Student: The target is a serine hydrolase domain-containing protein from Umbelopsis: MAPPQSSKLRILCLHGWMQNTEVMTRNMGAIINRFKDSIEFVIPNGTFELPTSMRPGRPTNTPLAAWMIPKRSDGGDLVELEGFSETMEFLVQFLSDQGPFDGILGFSQGAGLSVILMSILSHDDWRERYHVPDHVQPFRLGVILSGFMLYTPSYAEFYQQGKITTPTLHVYSRQDDIISIDRSLQLIDTMFTDAVHASHDLGHRVVATPQLIKDYERFFNRFVYIQPTSTL

The starting nanobody, numbered sequentially, is: QVQLVESGGGLVQAGGTLKLSCAASGSTSSIFAMAWYRQAPGKQRELVASIDILGSTDYADSVKGRFTISKDNAENTLYLRMNSLKPEDTAVYYCKAFSFKGKKVLEYWGQGTQVTVSS

Predicted complex (target, then binder):
């Protein structure tokens, strides 16, 4: 294996439904600051633009966004996520143009998408199907925030090809009314062999409590390179 | 097309409770968020509460703790339960839906239902 070409880890970060780069950056502020000397967090904006007027209590300077659009059946069940092909095309191109990336981090919808992308990059047949360039390497680590399996028949195959062996940190909350803890635990049990767990009490959000910062430190320190001291 | 019909408005004493309903019909599968707005006489229409397709809610500061938005996905009906009503809550309340057609967001409005809170 060739040595890394950068002294910093680079982590691709995928925000949640009805968020954007601005929101994710703000919510990750303490994490970004804690690791600013060792990790570069790259936070692209979602592929589908949404009106800012839908969030009266949480103003942003830029439009809200999404990676995929949920759809319901006539019976009210969520049955489809529209825009997967467009978003995968964007992400594959982004990995090619803006890479290399050492890791991926995703929140909520971004977490579900992150798991699928980890699976695609780790299987030669899916790399071919999604036209992943040879220079795009699988991730060395993942961080999954309020994760779940994307439940539609269209995506079931991604959960049936065996477990992901890439080390991951999973963060969830018992107070999460959007993604229940049971859904996050089901994802972990189904899909991961090297999973570290962390929790908080603040519901469906990206947070960095003092304890979570320690959990992030313990996990990231497994991968972070020590900076040379020759320049001071 | 999406049609929205509000109901449940009326006259209520200060401190009282009302529950508004908004029945959605038509091409409802593409709705990804719904909201309640209100417009008092001489004022601009303002967003009161919203709920997205995943159940995430948001509220204007003036109604937090008093109003609750909810949605019955099987019945395609949006609700607003209003507790501890004040005269300043007097307004026409409108239901709004947001849907996708391709990458374009379409917005649909109901006709409104009057809420009057007497002192």
């Amino acid at each position: 294996m060739a040595p890394p070409q950068s002294s910093k880890l680079r982590i691709l970060c995928l925000h949640g439904w009805m968020q954007n780069t601005e929101v994710m950056t703000r919510n990750m502020g303490a994490i970004i600051n804690r690791f600013k000397d060792s990790i570069e967090f790259v936070i692209p904006n979602g592929t589908f633009e949404l009106p800012t007027s839908m969030r009266p209590g949480r103003p942003t300077n830029t439009p809200l966004a999404a990676w995929m659009i949920p759809k319901r059946s006539d019976g009210g069940d969520l049955v489809e996520l529209e825009g997967f092909s467009e978003t995968m095309e964007f992400l594959v191109q982004f990995l090619s143009d803006q890479g290399p990336f050492d890791g991926i981090l995703g929140f909520s919808q971004g977490a579900g998408l992150s798991v699928i992308l980890m699976s695609i990059l780790s299987h030669d047949d899916w790399r071919e199907r999604y036209h992943v360039p040879d220079h795009v390497q699988p991730f060395r680590l993942g961080v999954i925030l309020s994760g779940f399996m994307l439940y539609t028949p269209s995506y079931a195959e991604f959960y049936q090809q065996g477990k992901i062996t890439t080390p991951t940190l999973h963060v969830y909350s018992r107070q999460d009314d959007i993604i229940s803890i049971d859904r996050s635990l089901q994802l972990i049990d189904t899909m991961f062999t090297d999973a570290v767990h962390a929790s908080h009490d603040l519901g469906h959000r990206v947070v960095a409590t003092p304890q979570l910062i320690k959990d992030y430190e313990r996990f990231f320190n497994r991968f972070v390179y020590i900076q040379p001291t020759s320049t001071l | 097309q999406v049609q929205l019909v509000e109901s449940g408005g009326g006259l209520v004493q200060a401190g009282g409770t009302l529950k508004l309903s908004c029945a959605a019909s038509g091409s409802t599968s593409s709705i990804f968020a719904m909201a309640w707005y209100r417009q008092a006489p001489g004022k601009q229409r303002e967003l009161v509460a919203s709920i997205d397709i995943l159940g995430s809610t948001d509220y204007a500061d003036s109604v937090k703790g008093r109003f609750t938005i909810s949605k019955d996905n099987a019945e395609n009906t949006l609700y607003l339960r209003m507790n501890s009503l004040k005269p300043e809550d007097t307004a026409v309340y409108y239901c709004k839906a947001f849907s996708f057609k391709g990458k374009k967001v379409l917005e649909y409005w109901g006709q409104g239902t009057q809420v009057t809170v007497s002192s």

Every structure and binding outcome here is computed rather than measured.

The first step is S29D+S50Y+F100M. Binder S29 grazes the target's K71 and R72, S50 hydrogen-bonds to its M54 backbone, and F100 rests on its L50 and I69. Would this variant beat the starting design?

Tutor: Probably not; it is predicted to fall short. D29 remains peripheral, Y50 trades the hydrogen bond for contact with target M18, and M100 keeps only I69. Binder D52 also loses its salt bridge to target R55, perhaps disturbed by the bulky tyrosine.

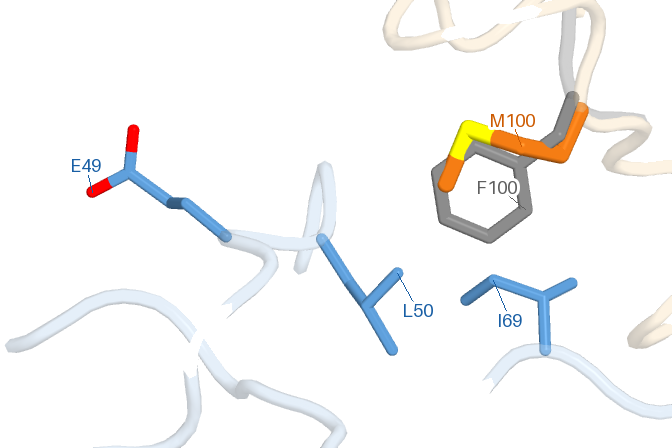
F100M beside target E49, L50 and I69, with the old side chain gray, the new one orange and target residues blue. Only one of the repeated predictions is pictured each time, with dashes for its possible hydrogen bonds; the discussion ignores those that don't recur across predictions.

Student: In S29A+D52Y+L54I, S29 is marginal, L54 touches target W17, and D52 hydrogen-bonds to W17, touches M18 and pairs with R55. How does predicted affinity change?

Tutor: It falls. A29 and I54 keep similar contacts, while Y52 lies against target M18 and M54, bonding to the latter's backbone. Binder D58 picks up R55, but that may not replace an aspartate serving both W17 and R55.

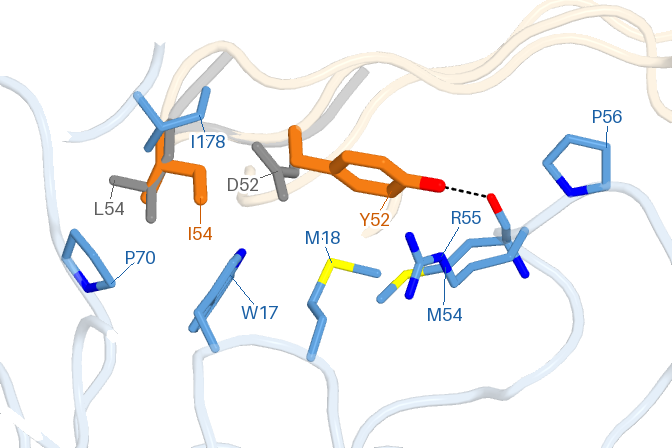
D52Y and L54I among target W17, M18, M54 and R55.

Student: S29R+L54D+F98I alters the residue near target K71 and R72, the leucine on W17, and the ring on P51 and M54. Does the nanobody bind more or less avidly?

Tutor: Far less avidly, the predictions suggest, and no reliable pose emerges. Plausibly, aspartate suits the W17 surface poorly, arginine repels the nearby positive charges, or isoleucine covers too little.

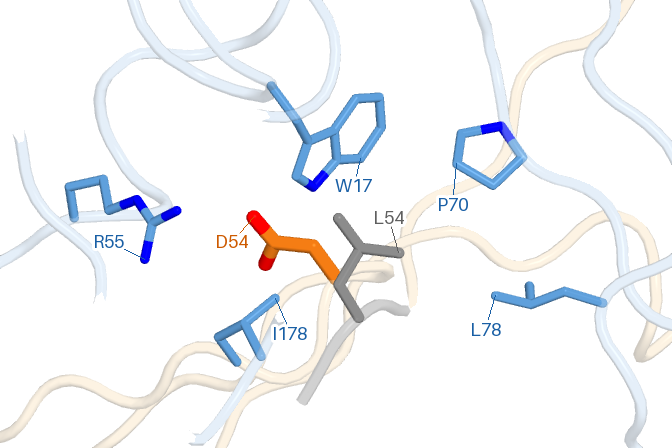
L54D laid onto the earlier design's pose, near target W17, P70 and L78.

Student: Binder F32 contacts target W17, L50 and M54; I53 contacts W17, P70, K71, R72 and L78; F100 contacts L50 and I69. What would you anticipate from F32Q+I53W+F100N?

Tutor: A steep predicted decline, with no trustworthy placement. Two rings on greasy surfaces become polar amides, and a well-surrounded isoleucine grows much larger. Any of these could be responsible.

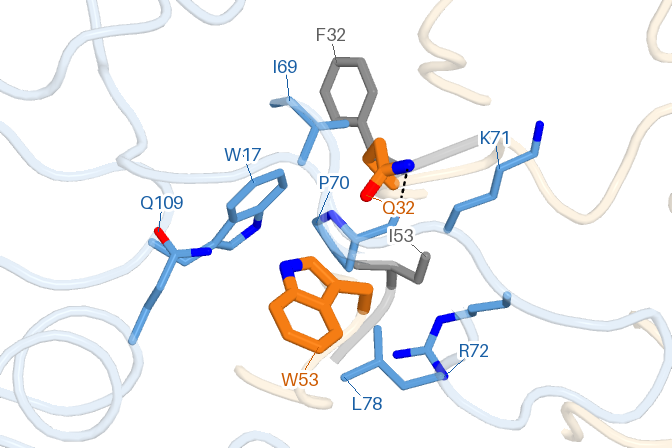
I53W and F32Q near target W17, I69, P70 and R72.

Student: Binder A33 touches target M54. Is A33V favourable or unfavourable?

Tutor: Favourable, as modelled. V33 contacts target M18 instead, and binder L47 gains contact with R55. The larger nonpolar side chain probably fills space beside the methionines. This becomes the working design.

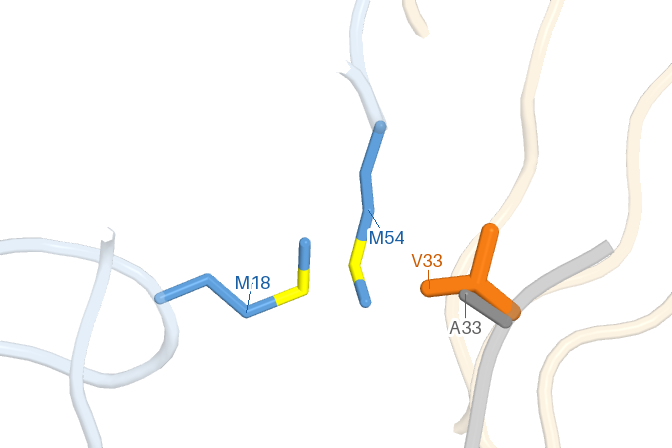
A33V beside target M18 and M54.

Student: S29I+F32I+K103L changes the marginal serine, the ring on target W17, L50 and M54, and the lysine against F48. Would it improve on the working design?

Tutor: No, it is a predicted setback. I29 reaches target R72, S73 and D74, and L103 retains F48, but I32 loses L50 and binder S50 loses its hydrogen bond. Extra contact at the rim may not repay a smaller central side chain.

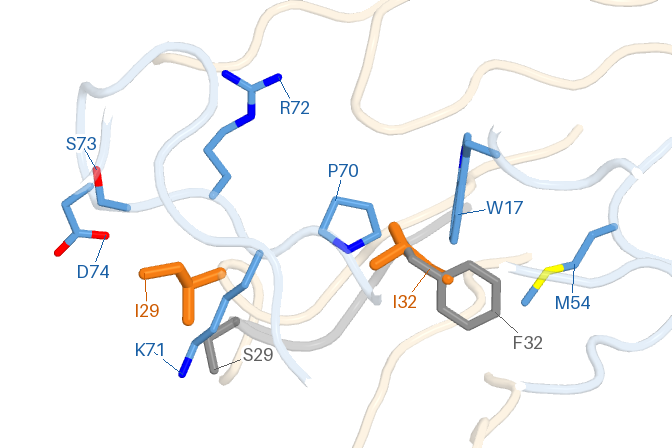
F32I and S29I near target W17, M54, R72 and D74.

Student: F32W+D58W+F100M replaces that same ring, the aspartate on target P56, and the ring on L50 and I69. Would it bind better than the working design?

Tutor: It is expected to fall short. W32 and M100 keep the same partners, while W58 only brushes P56. Removing a negative charge near target R55 might matter, but the contacts explain little.

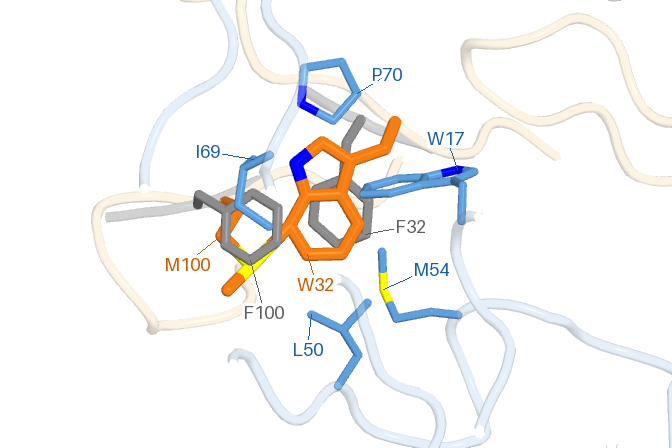
F32W and F100M against target W17, L50, M54 and I69.

Student: Binder D52 bonds to target W17 and R55, and S56 touches I178. What does D52N+S56N do to predicted affinity?

Tutor: It drops sharply, leaving no dependable pose. Asparagine resembles aspartate in shape but cannot form a salt bridge, so the charge probably matters, although N56 could also crowd I178.

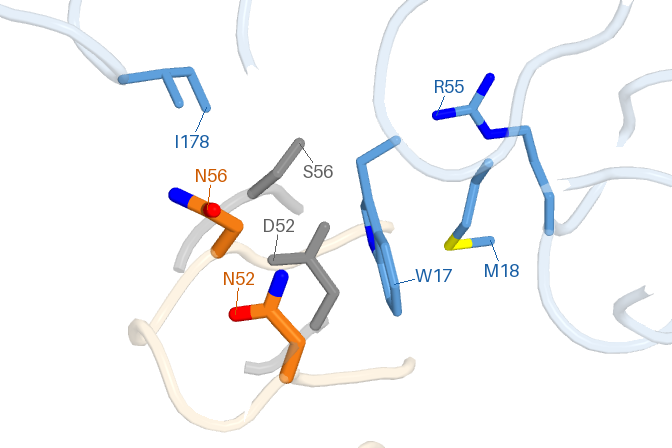
D52N and S56N near target W17, R55 and I178.

Student: S29W+D52Y+F98V replaces the serine by target K71 and R72, that aspartate, and the ring on P51 and M54. Is binding more or less avid?

Tutor: Much less avid in the predictions, which cannot place the binder convincingly. D52Y fared less badly earlier with F98 intact, hinting that shrinking F98 adds damage, though W29 and the changed background could contribute.

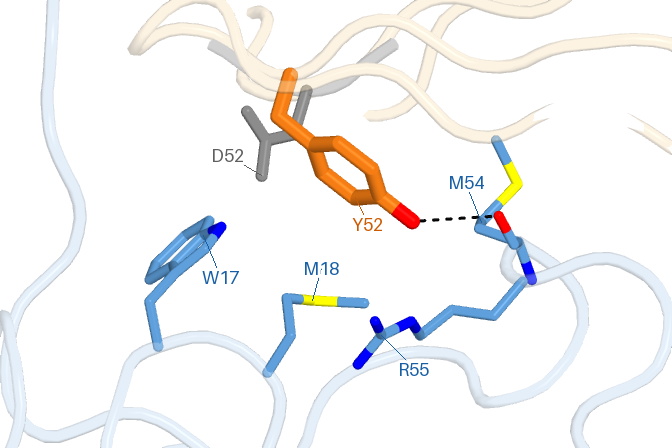
D52Y among target W17, M18, M54 and R55.

Student: Binder L54 rests on target W17, and S56 on I178. What do you expect from L54Y+S56G?

Tutor: A decline in modelled binding. Y54 spreads across target W17, P70 and L78 and hydrogen-bonds to Q109, while G56 only skims R55 and I178. Glycine's lost contact and added flexibility may outweigh the ring's gains.

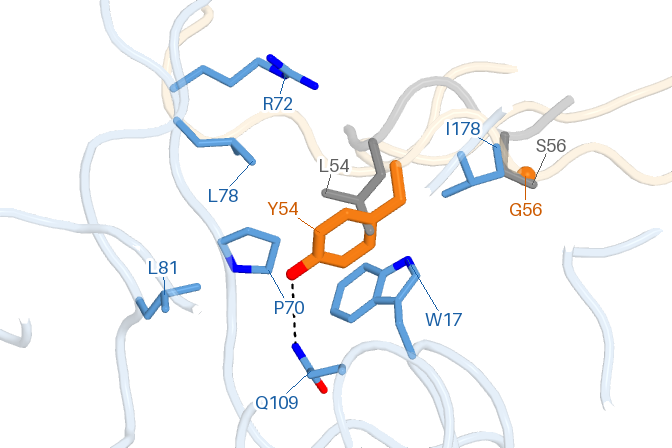
L54Y and S56G near target W17, P70, Q109 and I178.

Student: S29T+L54Y changes the same leucine on target W17 and the serine grazing K71 and R72. Is it favourable?

Tutor: It is predicted to be favourable. Y54 again covers W17, P70 and L78, while T29 leans on R72 and forms a backbone-to-backbone hydrogen bond with it. The broad ring seems to suit this nonpolar patch, implicating S56G in the previous decline. Both substitutions join the working design.

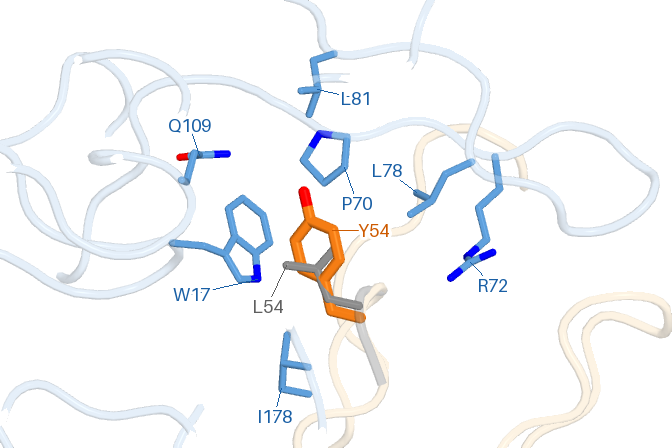
L54Y beside target W17, P70 and L78.

Student: Y54M+F98W replaces that tyrosine and the phenylalanine on target P51 and M54. Would switching improve our hit?

Tutor: No, the predictions show a setback. Binder M54 touches only target W17, and W98 keeps the target's M54 but loses P51. Each covers fewer partners, so either could hurt.

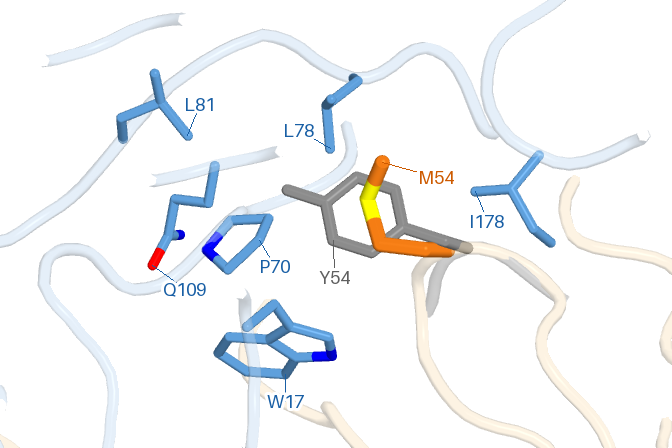
Y54M near target W17, P70 and L78.

Student: Binder V33 now touches target M18 and M54, S50 bonds to the M54 backbone, and V105 touches P51. Would V33L+S50G+V105F beat the working design?

Tutor: Most likely yes, going by the prediction. L33 keeps target M54, G50 makes no stable contact, and F105 spans F48, L50, P51 and I69. Binder F32 now reaches I69 and P70. Filling that hydrophobic patch with a ring is an attractive explanation, though no substitution is isolated. All three carry forward.

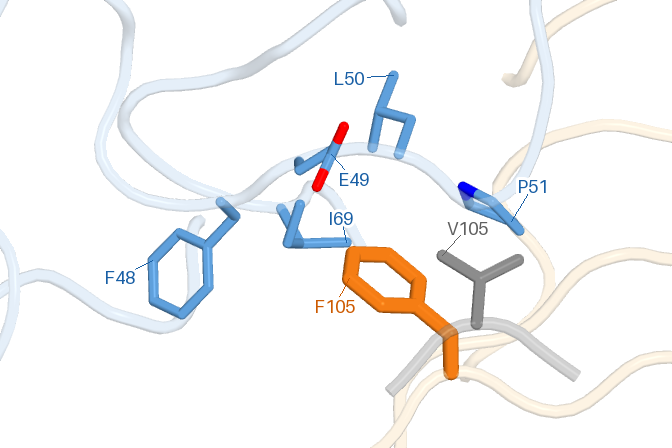
V105F against target F48, L50, P51 and I69.

Student: Binder S30 just brushes target K71, and L33 sits on M54. How does predicted affinity respond to S30W+L33P?

Tutor: It falls steeply, and the pose moves. W30 contacts target P70, K71, R72 and L78 and bonds to the K71 backbone, while P33 retains M54. However, binder D52 loses its W17 hydrogen bond. Tryptophan's bulk or proline's backbone constraint may unseat the loops.

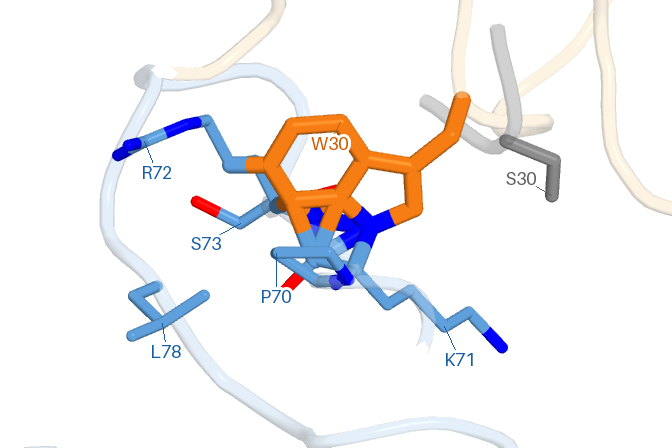
S30W beside target P70, K71, R72 and L78.

Student: Binder F32 covers target W17, I69 and P70, and Y54 covers W17, P70 and V79. After F32L+Y54N, is binding more or less avid?

Tutor: Far less avid, by prediction. L32 touches target W17, M54 and I69, while N54 only hydrogen-bonds to R72. Both leave P70, and a polar bond probably cannot replace the lost aromatic packing.

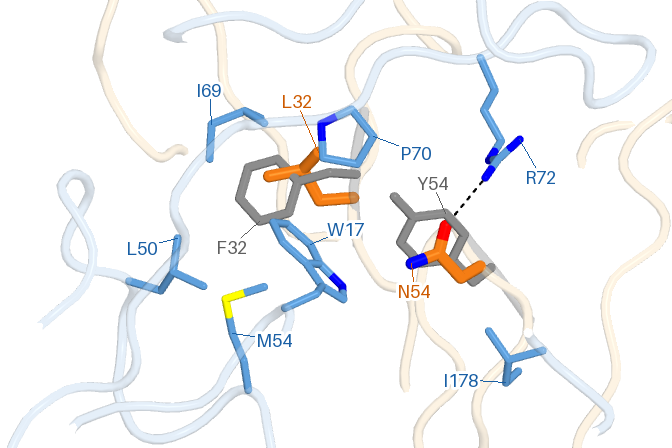
F32L and Y54N near target W17, I69, P70 and R72.

Student: Binder T29 holds target R72, L33 touches M54, and F105 spans F48, L50, P51 and I69. What would you anticipate from T29F+L33V+F105V?

Tutor: A large predicted decline, with a displaced pose. F29 keeps the R72 contacts, V33 moves to target M18, and V105 retains only P51. This supports the value of larger residues at 33 or 105, although F29, or pairing these valines with G50, could also hurt.

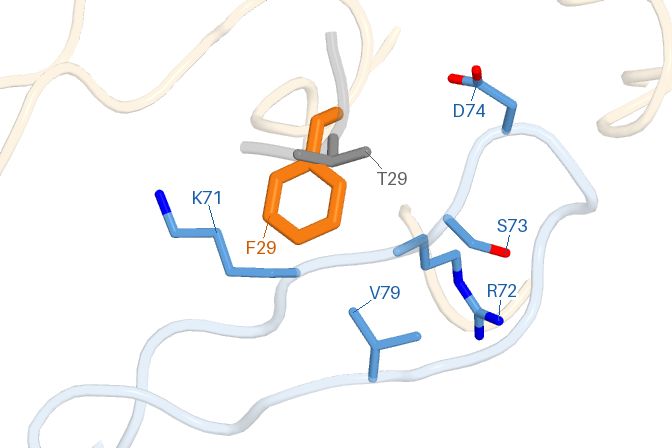
T29F near target K71, R72 and D74.

Student: Binder T29 leans on target R72 and bonds to its backbone. Is T29S favourable or unfavourable?

Tutor: Neither; it looks neutral in the predictions. S29 loses the packing but keeps the backbone bond. The methyl group seems dispensable, suggesting that L54Y drove the earlier gain from S29T+L54Y. The working design keeps T29.

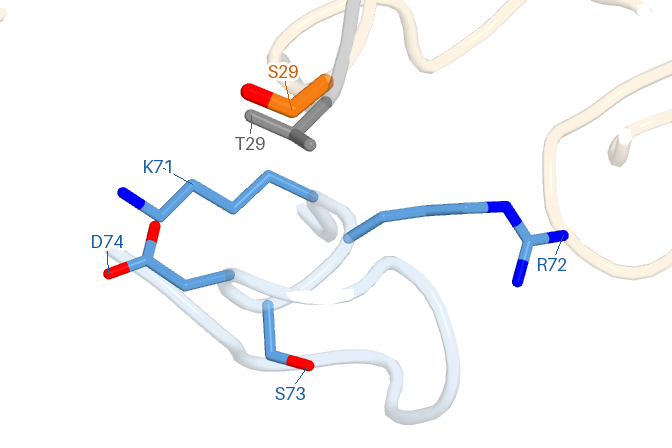
T29S near target K71, R72 and S73.

Student: Which design comes out best overall?

Tutor: The one carrying S29T+A33L+S50G+L54Y+V105F, predicted to bind far better than the start, with moderate confidence in its interface: QVQLVESGGGLVQAGGTLKLSCAASGSTTSIFLMAWYRQAPGKQRELVAGIDIYGSTDYADSVKGRFTISKDNAENTLYLRMNSLKPEDTAVYYCKAFSFKGKKFLEYWGQGTQVTVSS

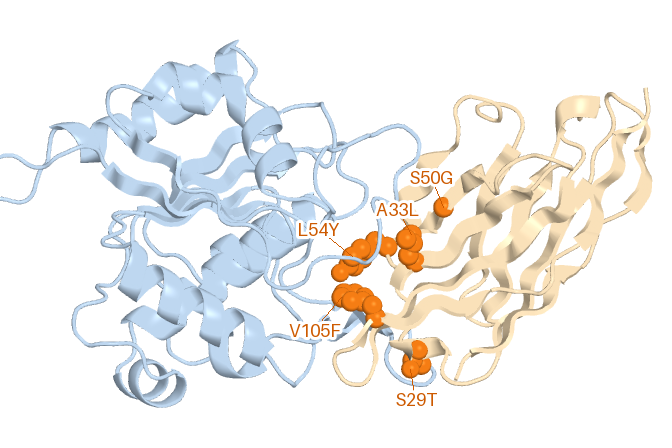
The final complex, with the target pale blue, the binder pale orange and side chains differing from the start as orange spheres.

Student: What does this target want from a binder?

Tutor: The predictions favor broad hydrophobic coverage. Binder F32 and Y54 cover target W17 and P70, F100 and F105 cover F48 and I69, and F98 lies on P51 and M54. Medium aliphatic residues suit position 33, by the target's methionines, and position 53, against P70 through R72.

They also favor aspartate at 52, bonding to target W17 and R55. In the final model, binder D58 also pairs with R55, and K103 with target E86. Serine or threonine serves at 29, where the bond to R72 uses the backbone.

The predictions argue against neutralizing D52, shrinking the aromatic residues or making them polar, and replacing S56. Added tryptophans and proline at 33 also appear only in poorer designs. Most of these substitutions came in combinations, so their individual effects remain inferences.